Edits to a minibinder against a bacterial CoA-binding domain protein

The target was a bacterial CoA-binding domain-containing protein, and the sequence used here may represent a single domain of it.

Target sequence: MKKEEILERFVCTPSRVAVVGASPKEDRPVFRVMNYLAGAGFTLYPVNPGYAGTEIMGRPCAAGLEFLEDEVDVVALFLSAKQQGTVAADLEKLPVRPVVWFQPGAENEELAAELERKGYDVVPSDCLMAAHMNKCR

The binding site combined helices and loops, with a largely nonpolar surface bordered by charged side chains. The binder, a 75-residue miniprotein, faced it mainly through its first helix, with further contacts from a loop and its fifth strand.

Starting binder sequence: GPFDRLDLSVEVSDEDFEMVAEIVEQYLYYEGVPDYDVVRDGNRLKAYAESDYEYTIYWEDGEFRMRARPLSANQ

All structures and changes in binding described here were computed, with none measured in an experiment. Each candidate was made from, and compared with, the best design up to that point, called the working design.

The first candidate carried p.Glu31Lys in the binder's first helix, and the modelled interface improved. Glu31 had placed a negative charge near the target's Glu107. Lysine formed a salt bridge with that residue and also rested against target Gly105. Turning repulsion into attraction was the likely reason for the gain, and Lys31 became part of the working design.

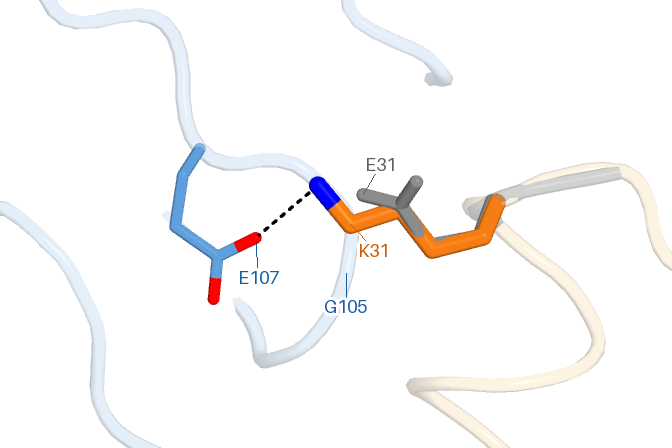
The p.Glu31Lys edit beside target Gly105 and Glu107, with the old side chain in gray, the new one in orange and target residues in blue. In every panel, a dashed line is a polar contact in that particular model; only those that persist from model to model count as bonds in the text.

The next candidate combined p.Tyr30Asn and p.Lys31Asn, and it underperformed in silico. Binder Tyr30 had lain against the target's Phe78, Leu79 and Gly105, while Lys31 supplied the salt bridge to Glu107. The variant could not be placed reliably on the target. Short, polar and uncharged, asparagine seemed a poor substitute in either role, although the two effects could not be separated. Neither edit was kept.

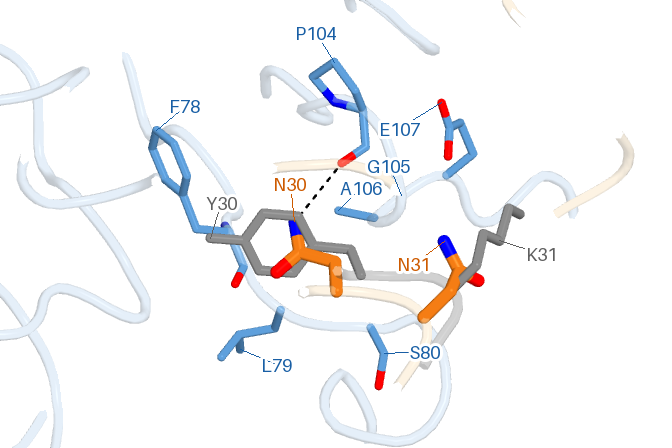
The p.Tyr30Asn and p.Lys31Asn edits with target Phe78, Leu79, Gly105 and Glu107.

With p.Tyr29Asp alone, the modelled interface deteriorated sharply. Tyr29, on the same binder helix, had hydrogen bonded to target Arg28 and leaned against both Arg28 and Pro29. Aspartate might have seemed a natural partner for arginine, yet no dependable binding arrangement emerged. This patch probably needed the reach and broad surface of the aromatic ring more than an opposite charge, and Tyr29 stayed.

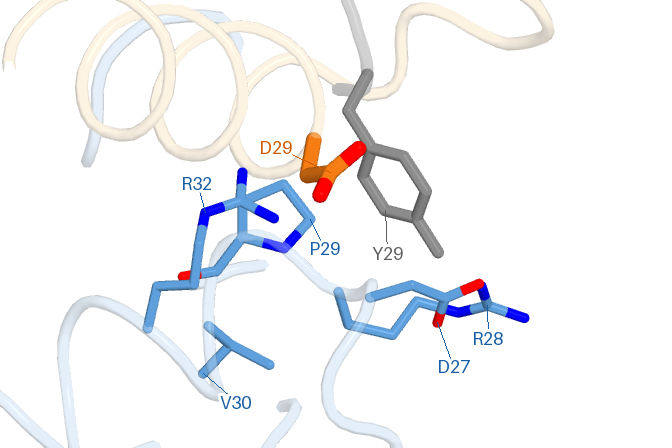
The p.Tyr29Asp variant laid onto the working design's pose, near target Arg28 and Pro29.

The edit p.Tyr30Val was predicted to be tolerated, leaving the candidate about level with the working design. Valine kept the contacts with target Phe78, Leu79 and Gly105 and added Ala106, while binder Gln26 reached Phe78. In exchange, binder Tyr29 lost its hydrogen bond to Arg28 and Lys31 lost its salt bridge. A smaller nonpolar side chain apparently sufficed here, but without a net gain it was not adopted.

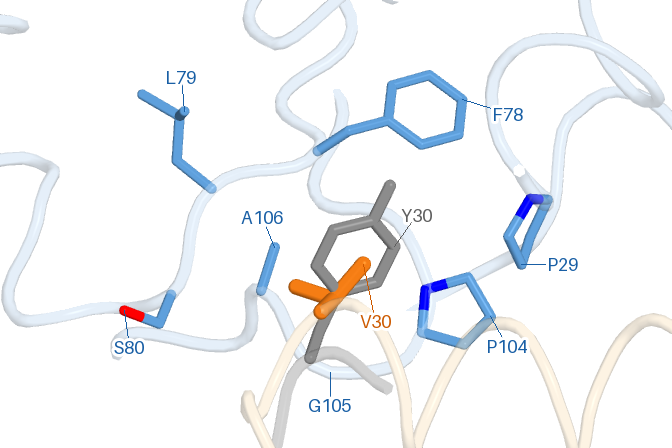
The p.Tyr30Val edit among target Phe78, Leu79, Gly105 and Ala106.

Together, p.Glu18Trp and p.Gln26Val were predicted to be severely damaging. In the binder helix, Glu18 had touched target Met129 and Met133, and Gln26 had sat against Pro29 and Pro104 while hydrogen bonding to Gln103. The new contacts were too uncertain to read. Valine's side chain could not have made that hydrogen bond, and tryptophan may have crowded the methionines, so either edit could have been responsible. Both were dropped.

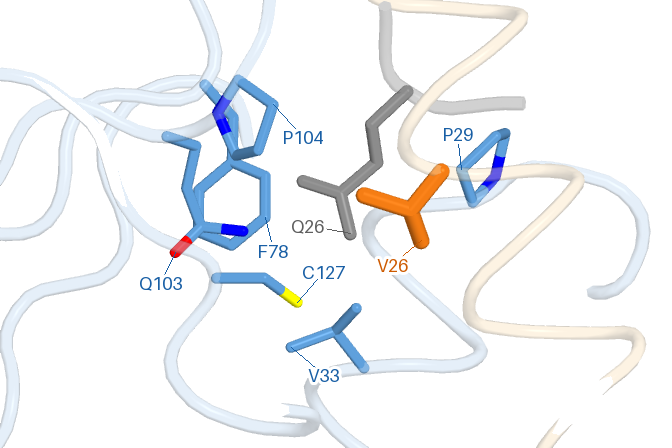
The p.Gln26Val edit with target Pro29, Gln103 and Pro104.

A candidate bearing p.Gln26Trp and p.Tyr30Trp underperformed by a wide margin in silico. It replaced the binder's polar link to target Gln103 and enlarged the ring facing Phe78 and Leu79, and it yielded no trustworthy model of the complex. Two bulky rings one helical turn apart may have kept the helix from settling against the target's loops. The working design was unchanged.

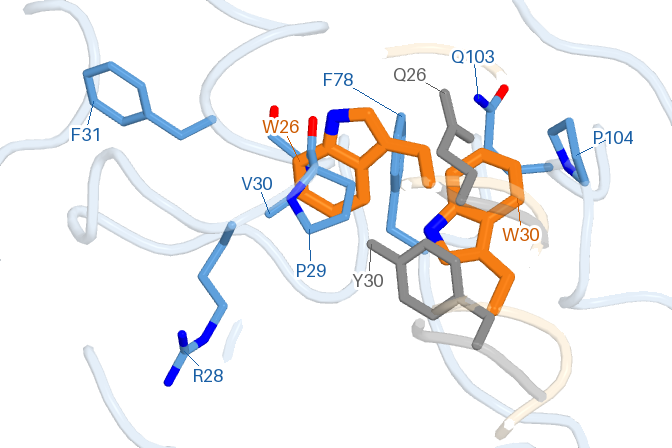
The p.Gln26Trp and p.Tyr30Trp variant laid onto the working design's pose, near target Pro29, Phe78, Gln103 and Pro104.

When p.Gln26Leu was paired with p.Glu63Trp, the modelled interface deteriorated greatly. Leucine was close to glutamine in size but lacked the amide that had bonded to target Gln103. On the binder's fifth strand, Glu63 had formed a salt bridge with target Lys3, though it also lay near the negative Asp126. Losing both polar links was a plausible cause, but the binder's position was too doubtful to confirm it, and the pair was set aside.

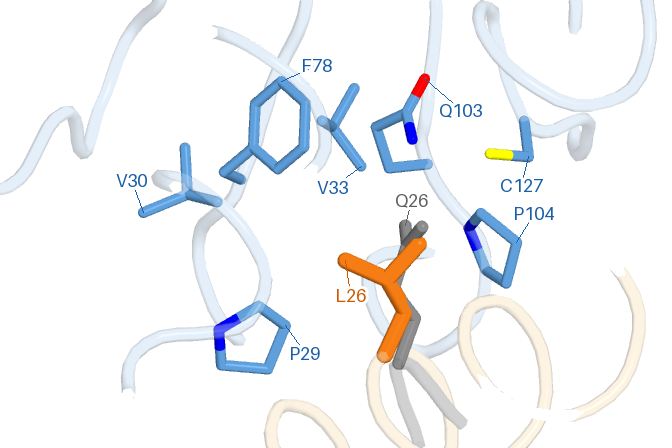
The p.Gln26Leu edit near target Pro29, Phe78, Gln103 and Pro104.

The combination of p.Glu25Arg and p.Tyr29Leu was predicted to be strongly damaging. Binder Glu25 had made a salt bridge with target Arg32, so arginine would have brought a positive charge to a patch that already held Arg28 and Arg32. Leucine also removed the ring and hydroxyl that Tyr29 had presented to that patch. No reliable complex was obtained to tell these explanations apart, and neither edit went forward.

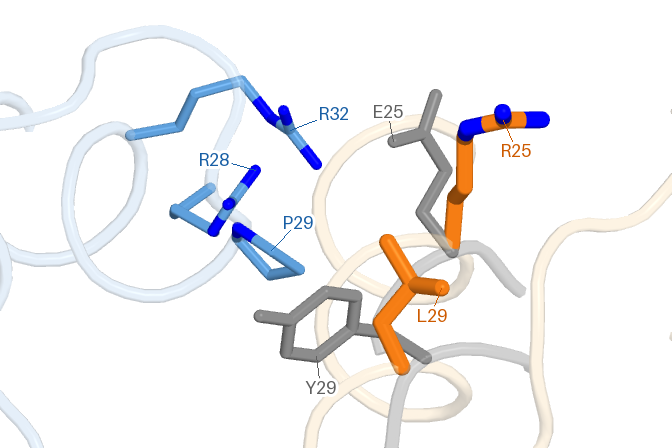
The p.Glu25Arg and p.Tyr29Leu variant laid onto the working design's pose, beside target Arg28, Pro29 and Arg32.

Next came p.Glu22Val in the helix and p.Gly62Asp in a loop, and this candidate outperformed the working design in silico. Binder Glu22 had contacted target Arg32, Val33 and Met129, with a salt bridge to Arg32. Valine kept only the packing against Arg32, and binder Glu18 took over the salt bridge. Position 62 grazed target Asn134 both before and after, while binder Met19 and Ile23 lost their respective contacts with Asn134 and Ala130. These shifts did not clearly explain the gain, but both edits were carried forward.

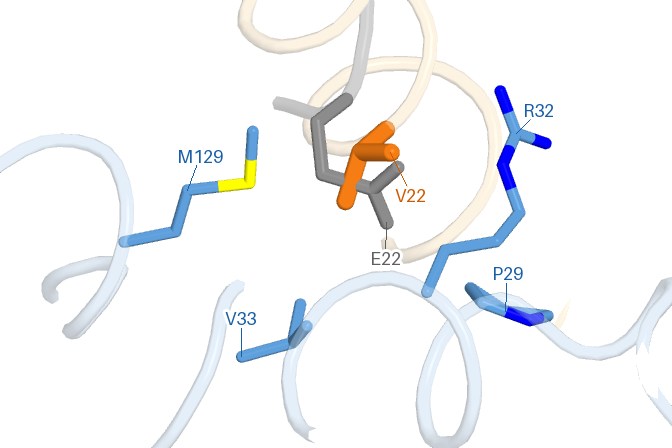
The p.Glu22Val edit with target Pro29, Arg32, Val33 and Met129.

After p.Tyr30Phe and p.Glu63Arg, the modelled interface deteriorated. Phenylalanine preserved the packing against target Phe78, Leu79 and Gly105. Binder Glu63, which at this stage touched target Asn134 and formed a salt bridge with Lys135, gave way to an arginine that paired with target Glu109 instead. Binder Met19, Ile23 and Phe64 gained contacts, but Tyr27 lost its packing and hydrogen bond with Glu107, and Glu18 left Met129. The charge reversal may have shifted the binder, though it was not tested alone. Neither edit was retained.

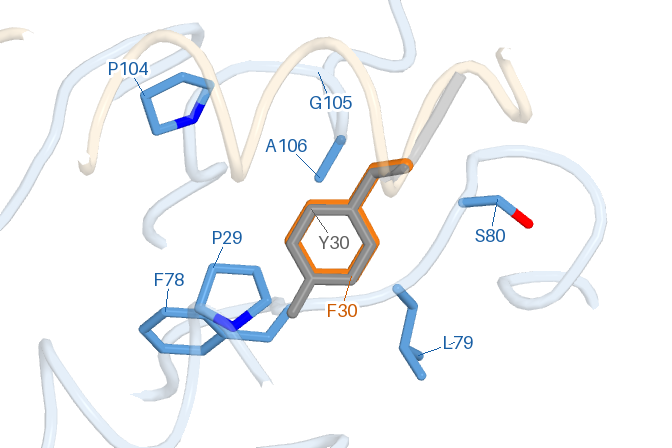
The p.Tyr30Phe edit facing target Phe78, Leu79 and Gly105.

On the binder's first strand, p.Asp7Val was predicted to be highly advantageous. Neither residue made a lasting contact with the target. Elsewhere, binder Met19 and Trp59 came against target Asn134, and Ile23 against Ala130, while Glu18 lost its salt bridge to Arg32 and Tyr27 its contacts with Glu107. Because valine generally suits a beta strand much better than aspartate, the edit may have acted indirectly by steadying the binder's fold. Val7 joined the working design.

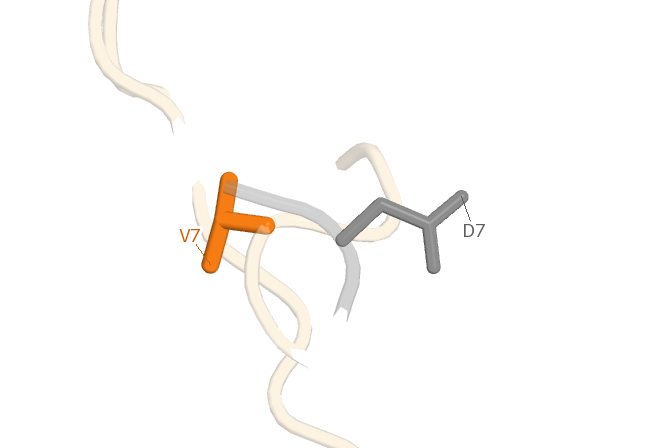
The p.Asp7Val edit, with no target residue close enough to be drawn.

The candidate with p.Pro2Lys and p.Glu11Pro performed about as well as the working design in silico. Binder position 2 lay in a loop and position 11 in the first strand, and neither engaged the target consistently before or after. Proline can disrupt a strand, but this pair showed no net cost or benefit and was left behind.

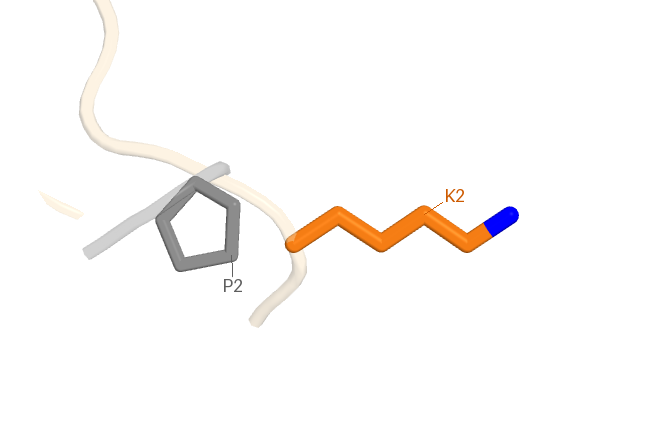
The p.Pro2Lys edit, with no target residue near enough to show.

In the helix, p.Gln26Leu with p.Tyr27Leu was predicted to be damaging. Leu26 still met target Pro29 and Pro104 and added Phe78 and Cys127, but gave up the hydrogen bond to Gln103. Leu27 kept tyrosine's contact with Pro104 and lost Gly105. Binder Tyr30 and Asp62 gained hydrogen bonds, while Met19 and Trp59 parted from Asn134, and Ile23 from Pro104. Extra nonpolar contact at position 26 apparently could not offset the combined losses, so Gln26 and Tyr27 remained.

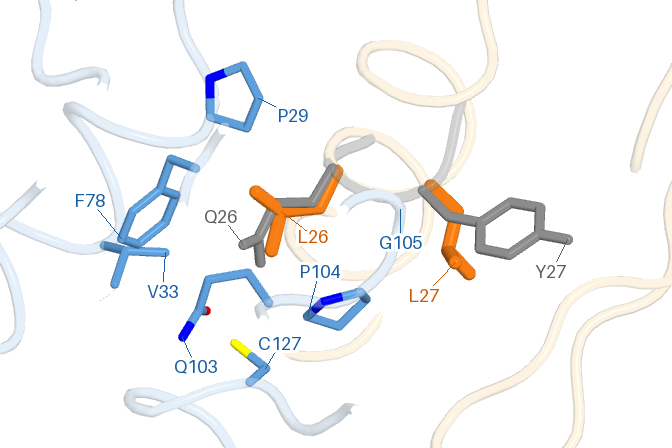
The p.Gln26Leu and p.Tyr27Leu edits with target Pro29, Phe78, Gln103, Pro104, Gly105 and Cys127.

With p.Glu25Gln, the modelled interface held about steady. The binder's salt bridge to target Arg32 disappeared, and glutamine only brushed Pro29 and Arg32. That charge pair therefore seemed to contribute little, as is common for salt bridges exposed to water. The working design kept Glu25.

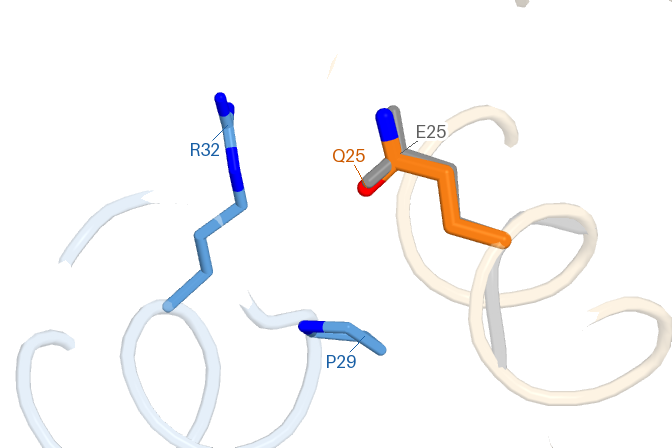
The p.Glu25Gln edit beside target Pro29 and Arg32.

The edit p.Asp62Gly restored the binder's original loop residue and was predicted to be tolerated, with no clear change. Asp62 had made a backbone hydrogen bond to target Lys135, whereas glycine made only slight contact with it. This hinted that Val22 had mattered more in the earlier pair, although Val7 had since changed the background. Asp62 stayed in place.

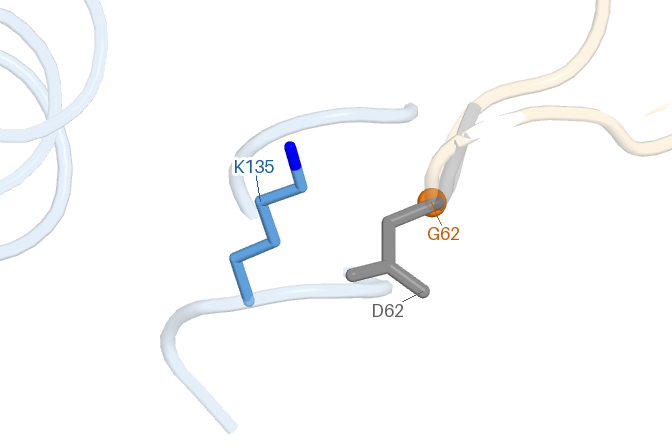
The p.Asp62Gly edit next to target Lys135.

A candidate with p.Ile57Gly on the binder's fourth strand roughly matched the working design in silico. Neither residue had a persistent target contact, but binder Trp59 lost its contact with target Asn134, and binder Arg65 came near the like charge of target Lys3. Glycine often weakens a strand, and the contacts did not explain why no penalty appeared. The edit was not kept.

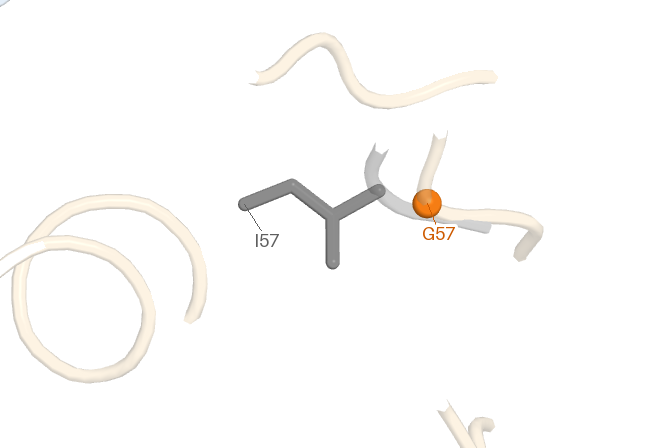
The p.Ile57Gly edit, with no target residue within drawing distance.

The best design overall carried p.Asp7Val, p.Glu22Val, p.Glu31Lys and p.Gly62Asp. It far outperformed the starting binder in silico, and its interface was predicted with confidence.

Final binder sequence: GPFDRLVLSVEVSDEDFEMVAVIVEQYLYYKGVPDYDVVRDGNRLKAYAESDYEYTIYWEDDEFRMRARPLSANQ

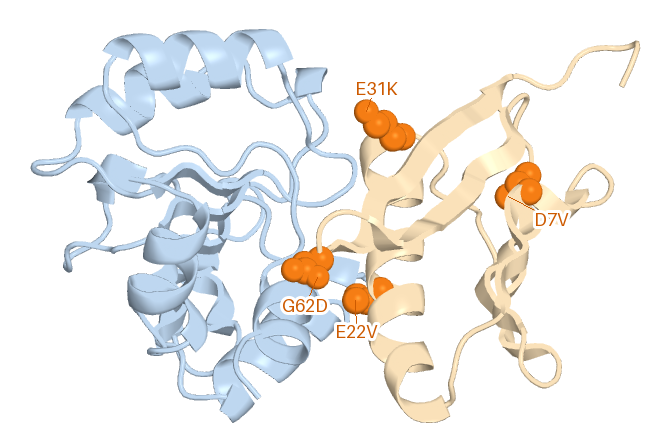
The whole final complex, with the target in pale blue, the binder in pale orange and the side chains that differ from the start as orange spheres.

Against this target, the predictions favored a helix that combined nonpolar packing with a few well-placed polar groups. The clearest preferences were lysine over glutamate at binder position 31, opposite target Glu107, and tyrosine over aspartate at 29, against Arg28 and Pro29. Glutamine at 26, bonded to target Gln103, also appeared important, since every candidate that replaced it underperformed, though always alongside another edit. Binder Met19, Val22, Ile23 and Tyr27 supplied packing across target Met129, Ala130, Met133 and Pro104. Position 30 accepted either tyrosine or valine against Phe78 and Leu79, and position 25 either glutamate or glutamine. Away from the interface, the predictions strongly favored the strand-forming valine over aspartate at 7. On the weaker evidence of paired edits, they argued against asparagines at 30 and 31, tryptophans along the helix face, arginine at 25, and tryptophan or arginine in place of Glu63.